Engineer: The target is a bacterial YlxR family protein: MERTCLVTKTKAHPSALLRFTVQNGQLVFDETFKASGRGGYVLKDKVALEKLPKLAGKIAYFLKKKKVEVSLDELEKVKAQALIN
The starting nanobody, numbered sequentially along its chain, is: EVQLVESGGGLVQPGGSLRLSCTASGMVFNILEIGWYRQAPGNQRELAATINEYGITIYADSVKGRFTISRDKNTVYLQMNSLKPEDTAVYYCHLVIQKTPNRIVYYWGQGTQVTVSS

Predicted complex (target, then binder):
């Protein structure tokens, strides 16, 4: 089933997307797509991933959270892994 | 903990003015950006105006020349002049802080309704 990228608004198969959730007020990468609750999706695309830190607030809003904390080190690791392919 | 309190919304006729305010209280440190986003029914939340830690302002094209953002410490104001029906939306205060060198925290207010209609 296709999902819409929050950055580009492009629909894609889940295999082309990263899934994020908010757990305990923190933005968390859901590598296995198994975390419960609403997910936000971002394309595994260089341009989309470079915009991700700036859109964390919009992701939190989409997931109905009024606060989100982001670890910059963790986010860079996720971006690097997503682009190795 | 940080709390955002918005005020100044309401009903106004086209061409009218409103002034929004948002106060950030609690453990507010190292503000990177503070400002306003808005969301009309059925639409995505979009930028209206922000001001960063250096005083640099950014406005959506649709509000340039009509809206003015200003900041006094932990309070941000949005002066909205020459209001149009298209400005009708819930206006959300948005705050970005640097909690530590590695951690950024994003906050949203509860929103204040602005309605522009004859």
């Amino acid at each position: 089933m296709e999902r819409t990228c929050l950055v580009t608004k492009t629909k894609a198969h889940p295999s082309a997307l990263l899934r994020f959730t908010v757990q305990n007020g923190q933005l968390v990468f859901d590598e296995t797509f198994k975390a419960s609750g609403r997910g936000g999706y971002v394309l595994k695309d260089k341009v989309a991933l470079e915009k991700l830190p700036k859109l964390a607030g919009k992701i939190a809003y989409f997931l109905k959270k009024k606060k989100v904390e982001v670890s910059l080190d963790e986010l860079e690791k996720v971006k690097a892994q997503a682009l190795i392919n | 903990e940080v709390q955002l309190v918005e005020s100044g919304g309401g009903l106004v006729q086209p061409g009218g003015s409103l002034r929004l305010s948002c106060t950030a209280s609690g453990m507010v440190f190292n503000i990177l950006e503070i400002g306003w986003y808005r969301q009309a029914p059925g639409n995505q939340r979009e930028l209206a105006a922000t001001i960063n830690e250096y005083g640099i302002t950014i406005y959506a094209d649709s509000v340039k020349g009509r809206f003015t953002i200003s900041r006094d410490k932990n309070t941000v104001y949005l002066q909205m002049n020459s209001l149009k029906p298209e400005d009708t939306a819930v206006y959300y205060c948005h705050l970005v802080i640097q909690k530590t060198p590695n951690r950024i925290v994003y906050y949203w207010g509860q929103g204040t309704q602005v309605t522009v209609s004859s």

Analyst: All structures and outcomes here are computed predictions, with no assay behind them.

Engineer: In the binder's CDR3, N102 hydrogen-bonds to target S71, L72 and D73, and R103 forms a salt bridge with target E69. Tell me what N102T+R103S does to predicted affinity.

Analyst: Lowers it, so the starting design remains the reference. The mutant's pose is too uncertain to read contacts from. Serine cannot form a salt bridge, a plausible cost, but the two mutations can't be separated.

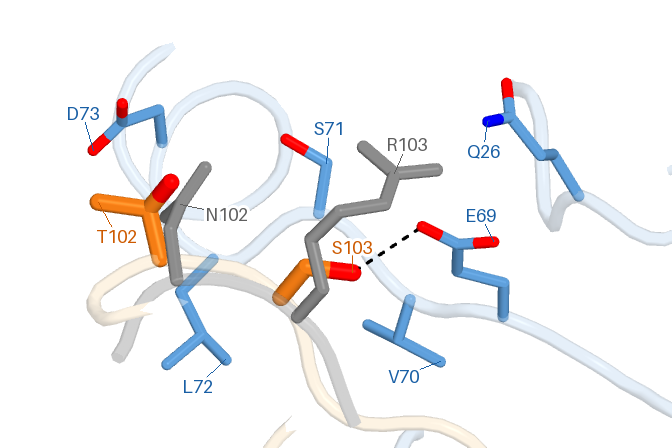
N102T+R103S near target E69, S71, L72 and D73, with old side chains gray, new ones orange and target residues blue. These views use one predicted model apiece and draw its polar contacts as dashes; the description keeps to bonds found in a majority of the models.

Engineer: Binder I104 pairs its backbone with target V70 and rests against L72. Binder Y106 pairs with V68, hydrogen-bonds to P53's backbone and covers A56, G57 and V70. Would N102T+I104E+Y106W help or hurt?

Analyst: Hurt, badly, in the prediction, with no reliable placement. Glutamate would put charge beside hydrophobic residues, and tryptophan may crowd the target's helix.

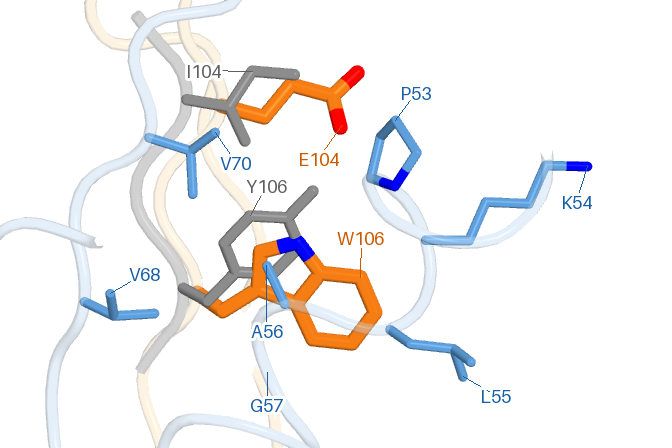
Y106W and I104E, overlaid on the reference pose, near target P53, A56, G57, V68 and V70.

Engineer: Binder P101 only grazes target L72. Does P101F+N102M+I104D impair predicted binding?

Analyst: Yes, severely, and the docking is uncertain. Methionine lacks asparagine's polar amide, aspartate suits L72 poorly, and losing proline may loosen the loop. Any of these could contribute.

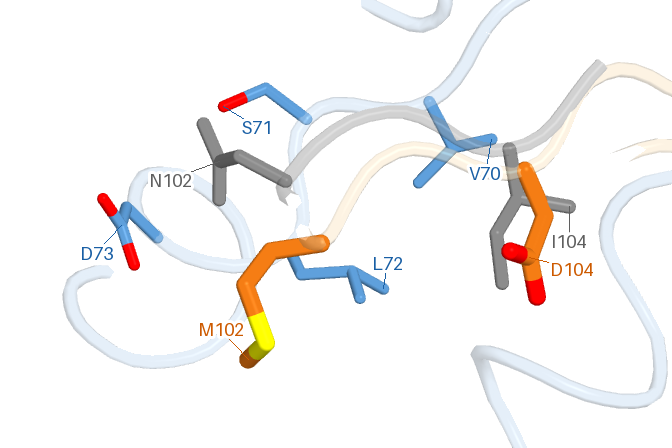
N102M and I104D, overlaid on the reference pose, beside target V70, S71, L72 and D73.

Engineer: At those same positions facing target V70 through D73, does P101R+N102R+I104V bring stronger predicted binding than the reference?

Analyst: No, it weakens, without a dependable pose. Arginine might seem suited to target D73, but adjacent arginines may disturb the turn, and valine has less reach toward L72.

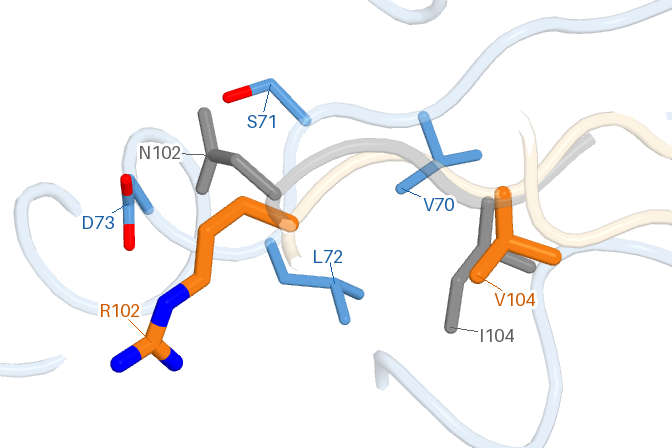
N102R and I104V beside target V70, S71, L72 and D73.

Engineer: Binder R103 pairs with target E69, and Y106 spreads across A56, G57, V68 and V70. Tell me what R103K+Y106A does to predicted affinity.

Analyst: Raises it, and this becomes the reference. K103 keeps the salt bridge. A106 keeps the backbone bond to V68 and touches A56, giving up the ring's other contacts. Elsewhere, binder H94 now meets target G57, while I104 loses its packing on L72 and binder K99 comes near the like-charged target K67. Perhaps a small residue lets the loop settle against the helix, though lysine may share the credit.

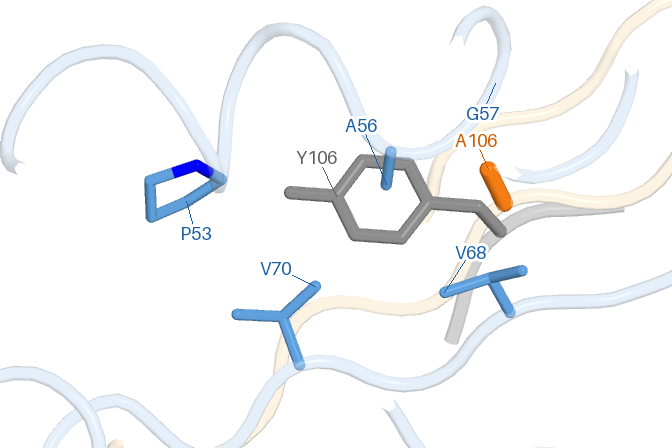
Y106A among target P53, A56, G57, V68 and V70.

Engineer: With binder K103 on target E69 and A106 against A56, would K103R+A106D help or hurt?

Analyst: Hurt, by a wide predicted margin, leaving no trustworthy pose. Arginine already makes that salt bridge in the starting design, so I suspect aspartate, whose charge would be partly buried in a nonpolar spot.

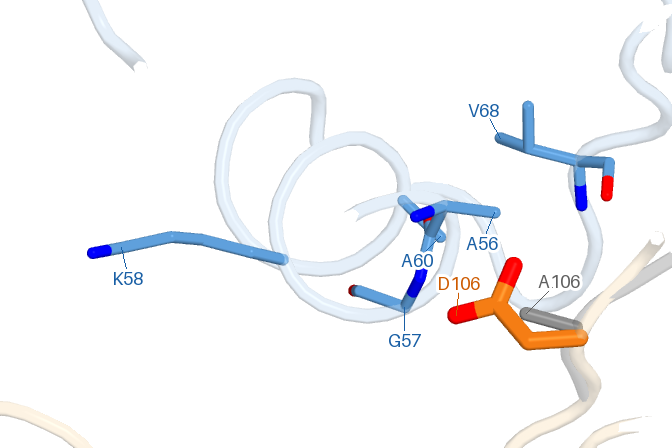
A106D, overlaid on the reference pose, near target A56, G57, A60 and V68.

Engineer: Binder I104 still bonds to target V70's backbone, and Y107 lies against target K67. Does I104D+Y107H impair predicted binding?

Analyst: Yes, greatly, and the complex is poorly defined. Aspartate is costly to shield from water and a poor strand former, which may weaken the pairing with V70. Histidine also offers K67 less surface.

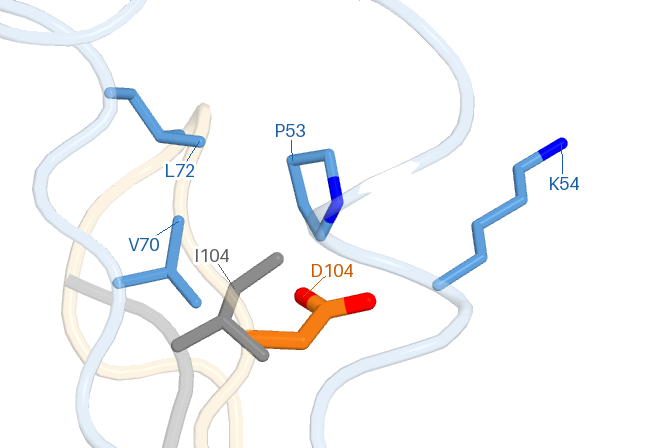
I104D, overlaid on the reference pose, near target P53, K54, V70 and L72.

Engineer: Binder N102 bonds to target S71, L72 and D73, and A106 touches A56. Does N102M+A106E give stronger predicted binding?

Analyst: No, it weakens sharply, with no settled pose. Methionine cannot reproduce the amide's hydrogen bonds, and glutamate brings both length and charge to position 106. Either could be responsible.

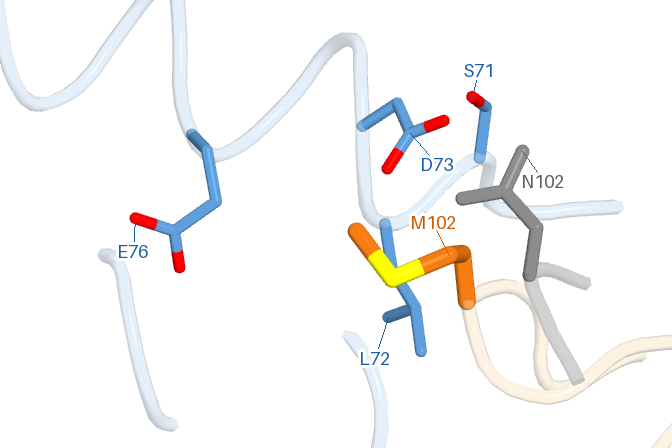
N102M, overlaid on the reference pose, near target S71, L72, D73 and E76.

Engineer: Binder T57, in CDR2, has no lasting target contact, while N102 has those hydrogen bonds. Tell me what T57I+N102T does to predicted affinity.

Analyst: Raises it, and both mutations carry forward. I57 makes no lasting contact either. T102 keeps the backbone bond to target L72 and the packing on D73 but drops the other hydrogen bonds, so those appear dispensable. Binder K99 also no longer sits close to target K67, possibly easing repulsion. Neither mutation is isolated, but N102T's earlier losses may reflect its companions.

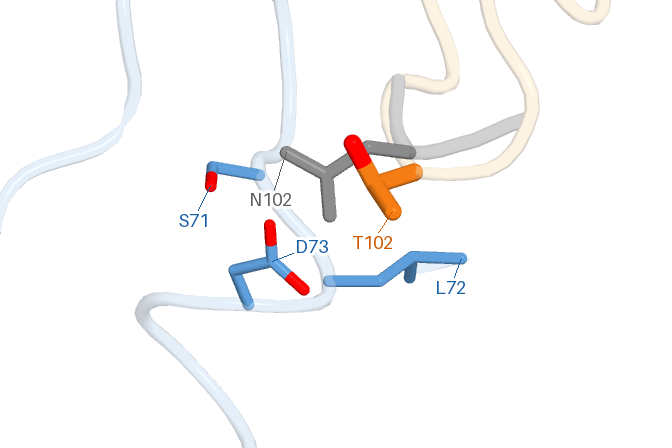
N102T beside target S71, L72 and D73.

Engineer: Binder Q98 just brushes target L72, and A106 pairs its backbone with V68. Would Q98R+A106P help or hurt?

Analyst: Hurt, heavily, as predicted affinity goes, and the pose is unreliable. Proline has no backbone NH to donate, so it probably disrupts the strand pairing at V68.

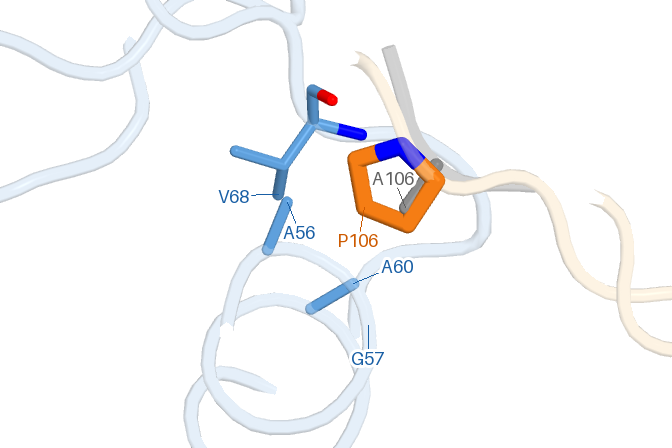
A106P, overlaid on the reference pose, near target A56, G57, A60 and V68.

Engineer: Again replacing the glutamine by target L72 and the alanine against A56, does Q98R+A106Y impair predicted binding?

Analyst: Yes, greatly. R98 has no persistent contact. Y106 keeps the V68 bond and regains the hydrogen bond to P53 and the packing on G57 and V70. The contacts don't explain the loss, although it fits a preference for a small residue at 106.

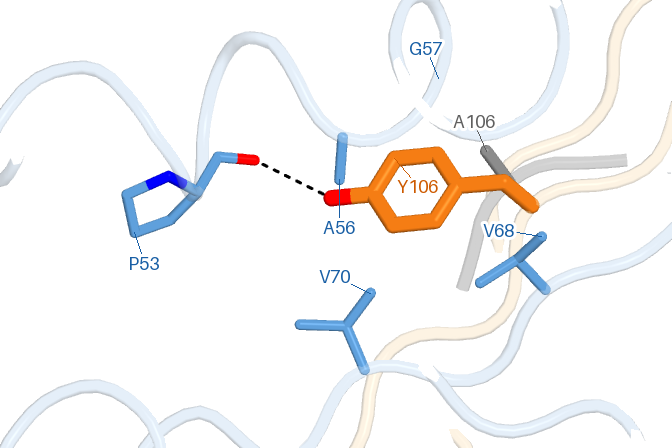
A106Y among target P53, A56, G57, V68 and V70.

Engineer: Binder H94 rests on target G57, and P101 skims L72. Does H94K+P101R bring stronger predicted binding?

Analyst: No, it falls steeply, and no clear pose emerges. Lysine might be repelled by nearby target K58, or the loop may need proline's rigidity. Every mutant replacing P101 so far loses, though always with other changes.

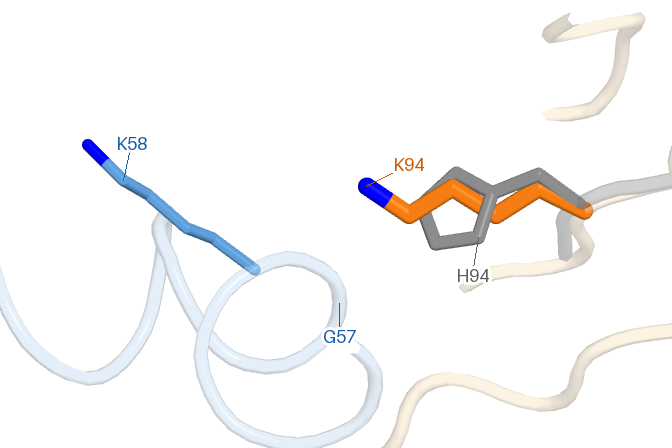
H94K, overlaid on the reference pose, beside target G57 and K58.

Engineer: Binder F29 in CDR1 and I58 in CDR2 make no regular target contact, and Q98 grazes L72. Tell me what F29R+I58T+Q98R does to predicted affinity.

Analyst: Raises it, making this the reference. R29 and T58 still have no regular contact, and R98 only grazes L72, so the contacts offer no explanation. Since R98 is acceptable here, proline and tyrosine at 106 become the likelier causes of its companions' earlier losses.

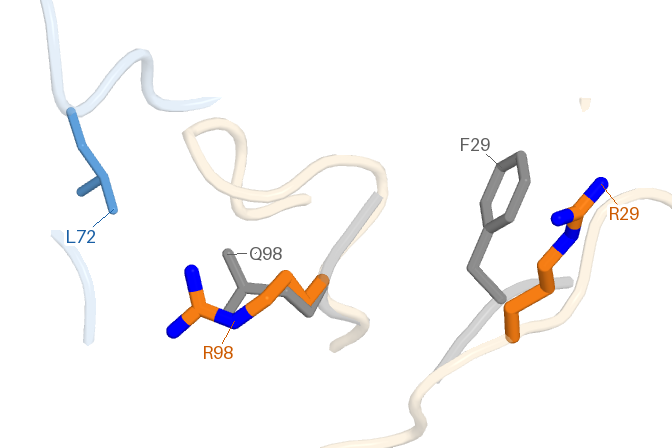
Q98R and F29R, with target L72 drawn.

Engineer: Binder R98 brushes target L72, and A106 sits against A56. Would R98Y+A106L help or hurt?

Analyst: Hurt, with a large predicted drop. Y98 hardly reaches L72. L106 keeps the backbone bond and packs against both A56 and V68. Binder Q44 gains a hydrogen bond to target K9, while K99 adds packing on E69 and I104 on V70. Extra contacts evidently needn't improve a design. Leucine's bulk may be unwelcome, but losing arginine could matter too.

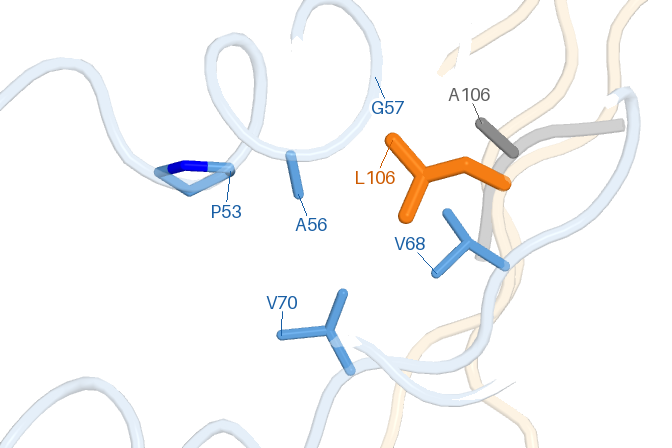
A106L among target P53, A56, G57, V68 and V70.

Engineer: In this reference, binder I104 touches target L72 again, R98 grazes it, and Y107 lies on K67. Does R98Q+I104L+Y107F impair predicted binding?

Analyst: Yes, severely, and the placement is uncertain, although two of the mutations are conservative. Isoleucine's beta branch may support the strand better than leucine, but the lost arginine and tyrosine hydroxyl are also candidates.

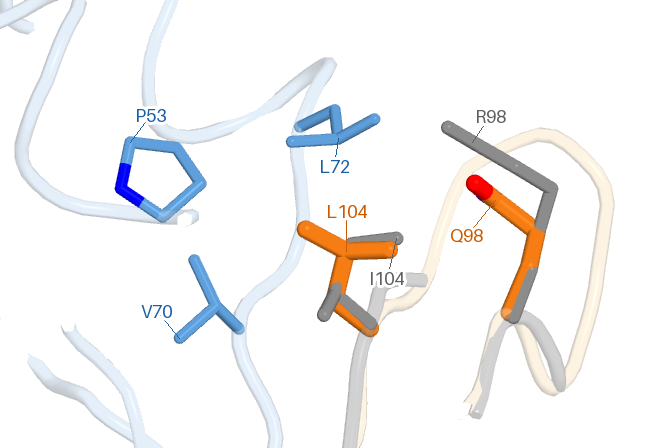
I104L and R98Q, with target P53, V70 and L72 drawn.

Engineer: With binder R98 at the fringe of target L72 and A106 against A56, does R98H+A106T give stronger predicted binding?

Analyst: No, it is much weaker. H98 remains marginal. T106 keeps the V68 bond and touches A56 and G57, while binder K103 loses its packing on E69. Even threonine may be large enough to shift the strand, though position 98 changes too.

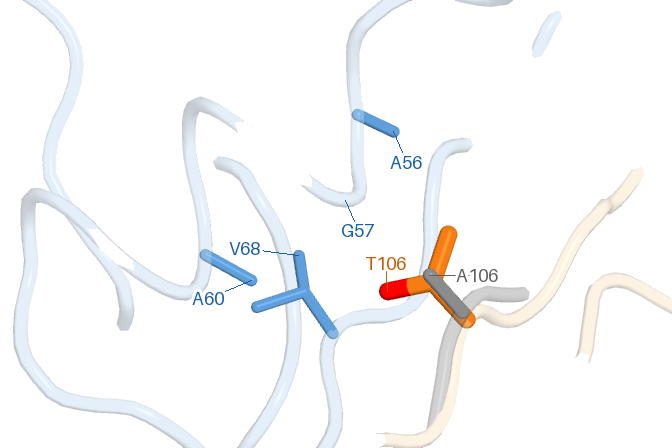
A106T near target A56, G57, A60 and V68.

Engineer: Binder T102 rests on target D73, V105 on K67 and E69, and Y107 on K67. Tell me what T102G+V105L+Y107I does to predicted affinity.

Analyst: Lowers it. L105 and I107 keep their partners, and G102 keeps the L72 backbone bond but loses D73. The K103 salt bridge to E69 and the I104 packing on L72 also disappear. Glycine may loosen the turn that positions those neighbors, though the other mutations could contribute.

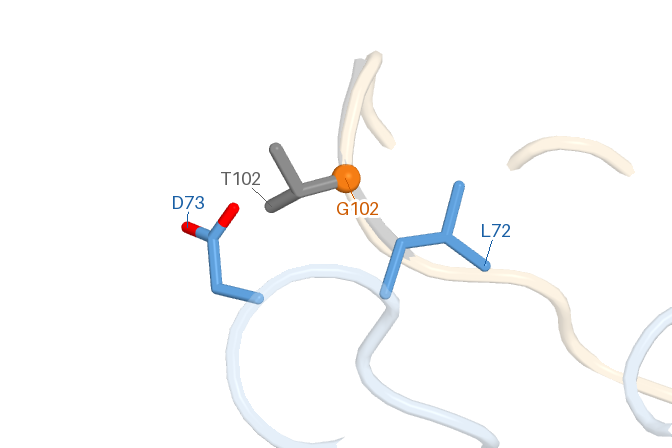
T102G beside target L72 and D73.

Engineer: Which design comes out best overall?

Analyst: The one carrying F29R+T57I+I58T+Q98R+N102T+R103K+Y106A. It is predicted to bind far better than the start, with a confidently modelled interface: EVQLVESGGGLVQPGGSLRLSCTASGMVRNILEIGWYRQAPGNQRELAATINEYGIITYADSVKGRFTISRDKNTVYLQMNSLKPEDTAVYYCHLVIRKTPTKIVAYWGQGTQVTVSS

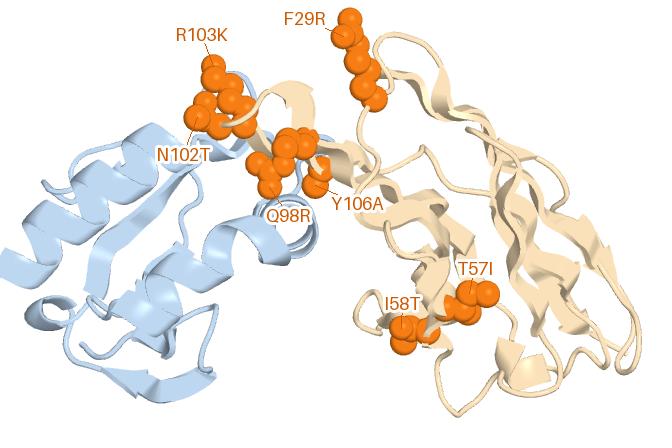
The whole final complex, with the target pale blue, the binder pale orange and side chains that differ from the start as orange spheres.

Engineer: What does this target want from a binder?

Analyst: The predictions favor a binder strand paired along the target's strand, with backbone bonds from T102 to L72, I104 to V70, A106 to V68 and W108 to K66. The framework adds Q39, R45 and W108 against target Y61, and E1 and Q110 reaching K67 and K66.

For binder side chains, they favor positive charge at 99 and 103 facing target E69, a compact residue such as threonine at 102, isoleucine at 104 beside L72, and alanine at 106 against A56. Valine at 105 and tyrosine at 107 cover target K67, and H94 and P101 seem worth keeping. The changes at 29, 57, 58 and 98 accompany gains without a clear contact-based reason.

They disfavor acidic residues at 104 or 106, proline or added bulk at 106, and long side chains or glycine at 102. Because every mutant combines mutations, these preferences are inferred from patterns, and whether any design really binds is unknown.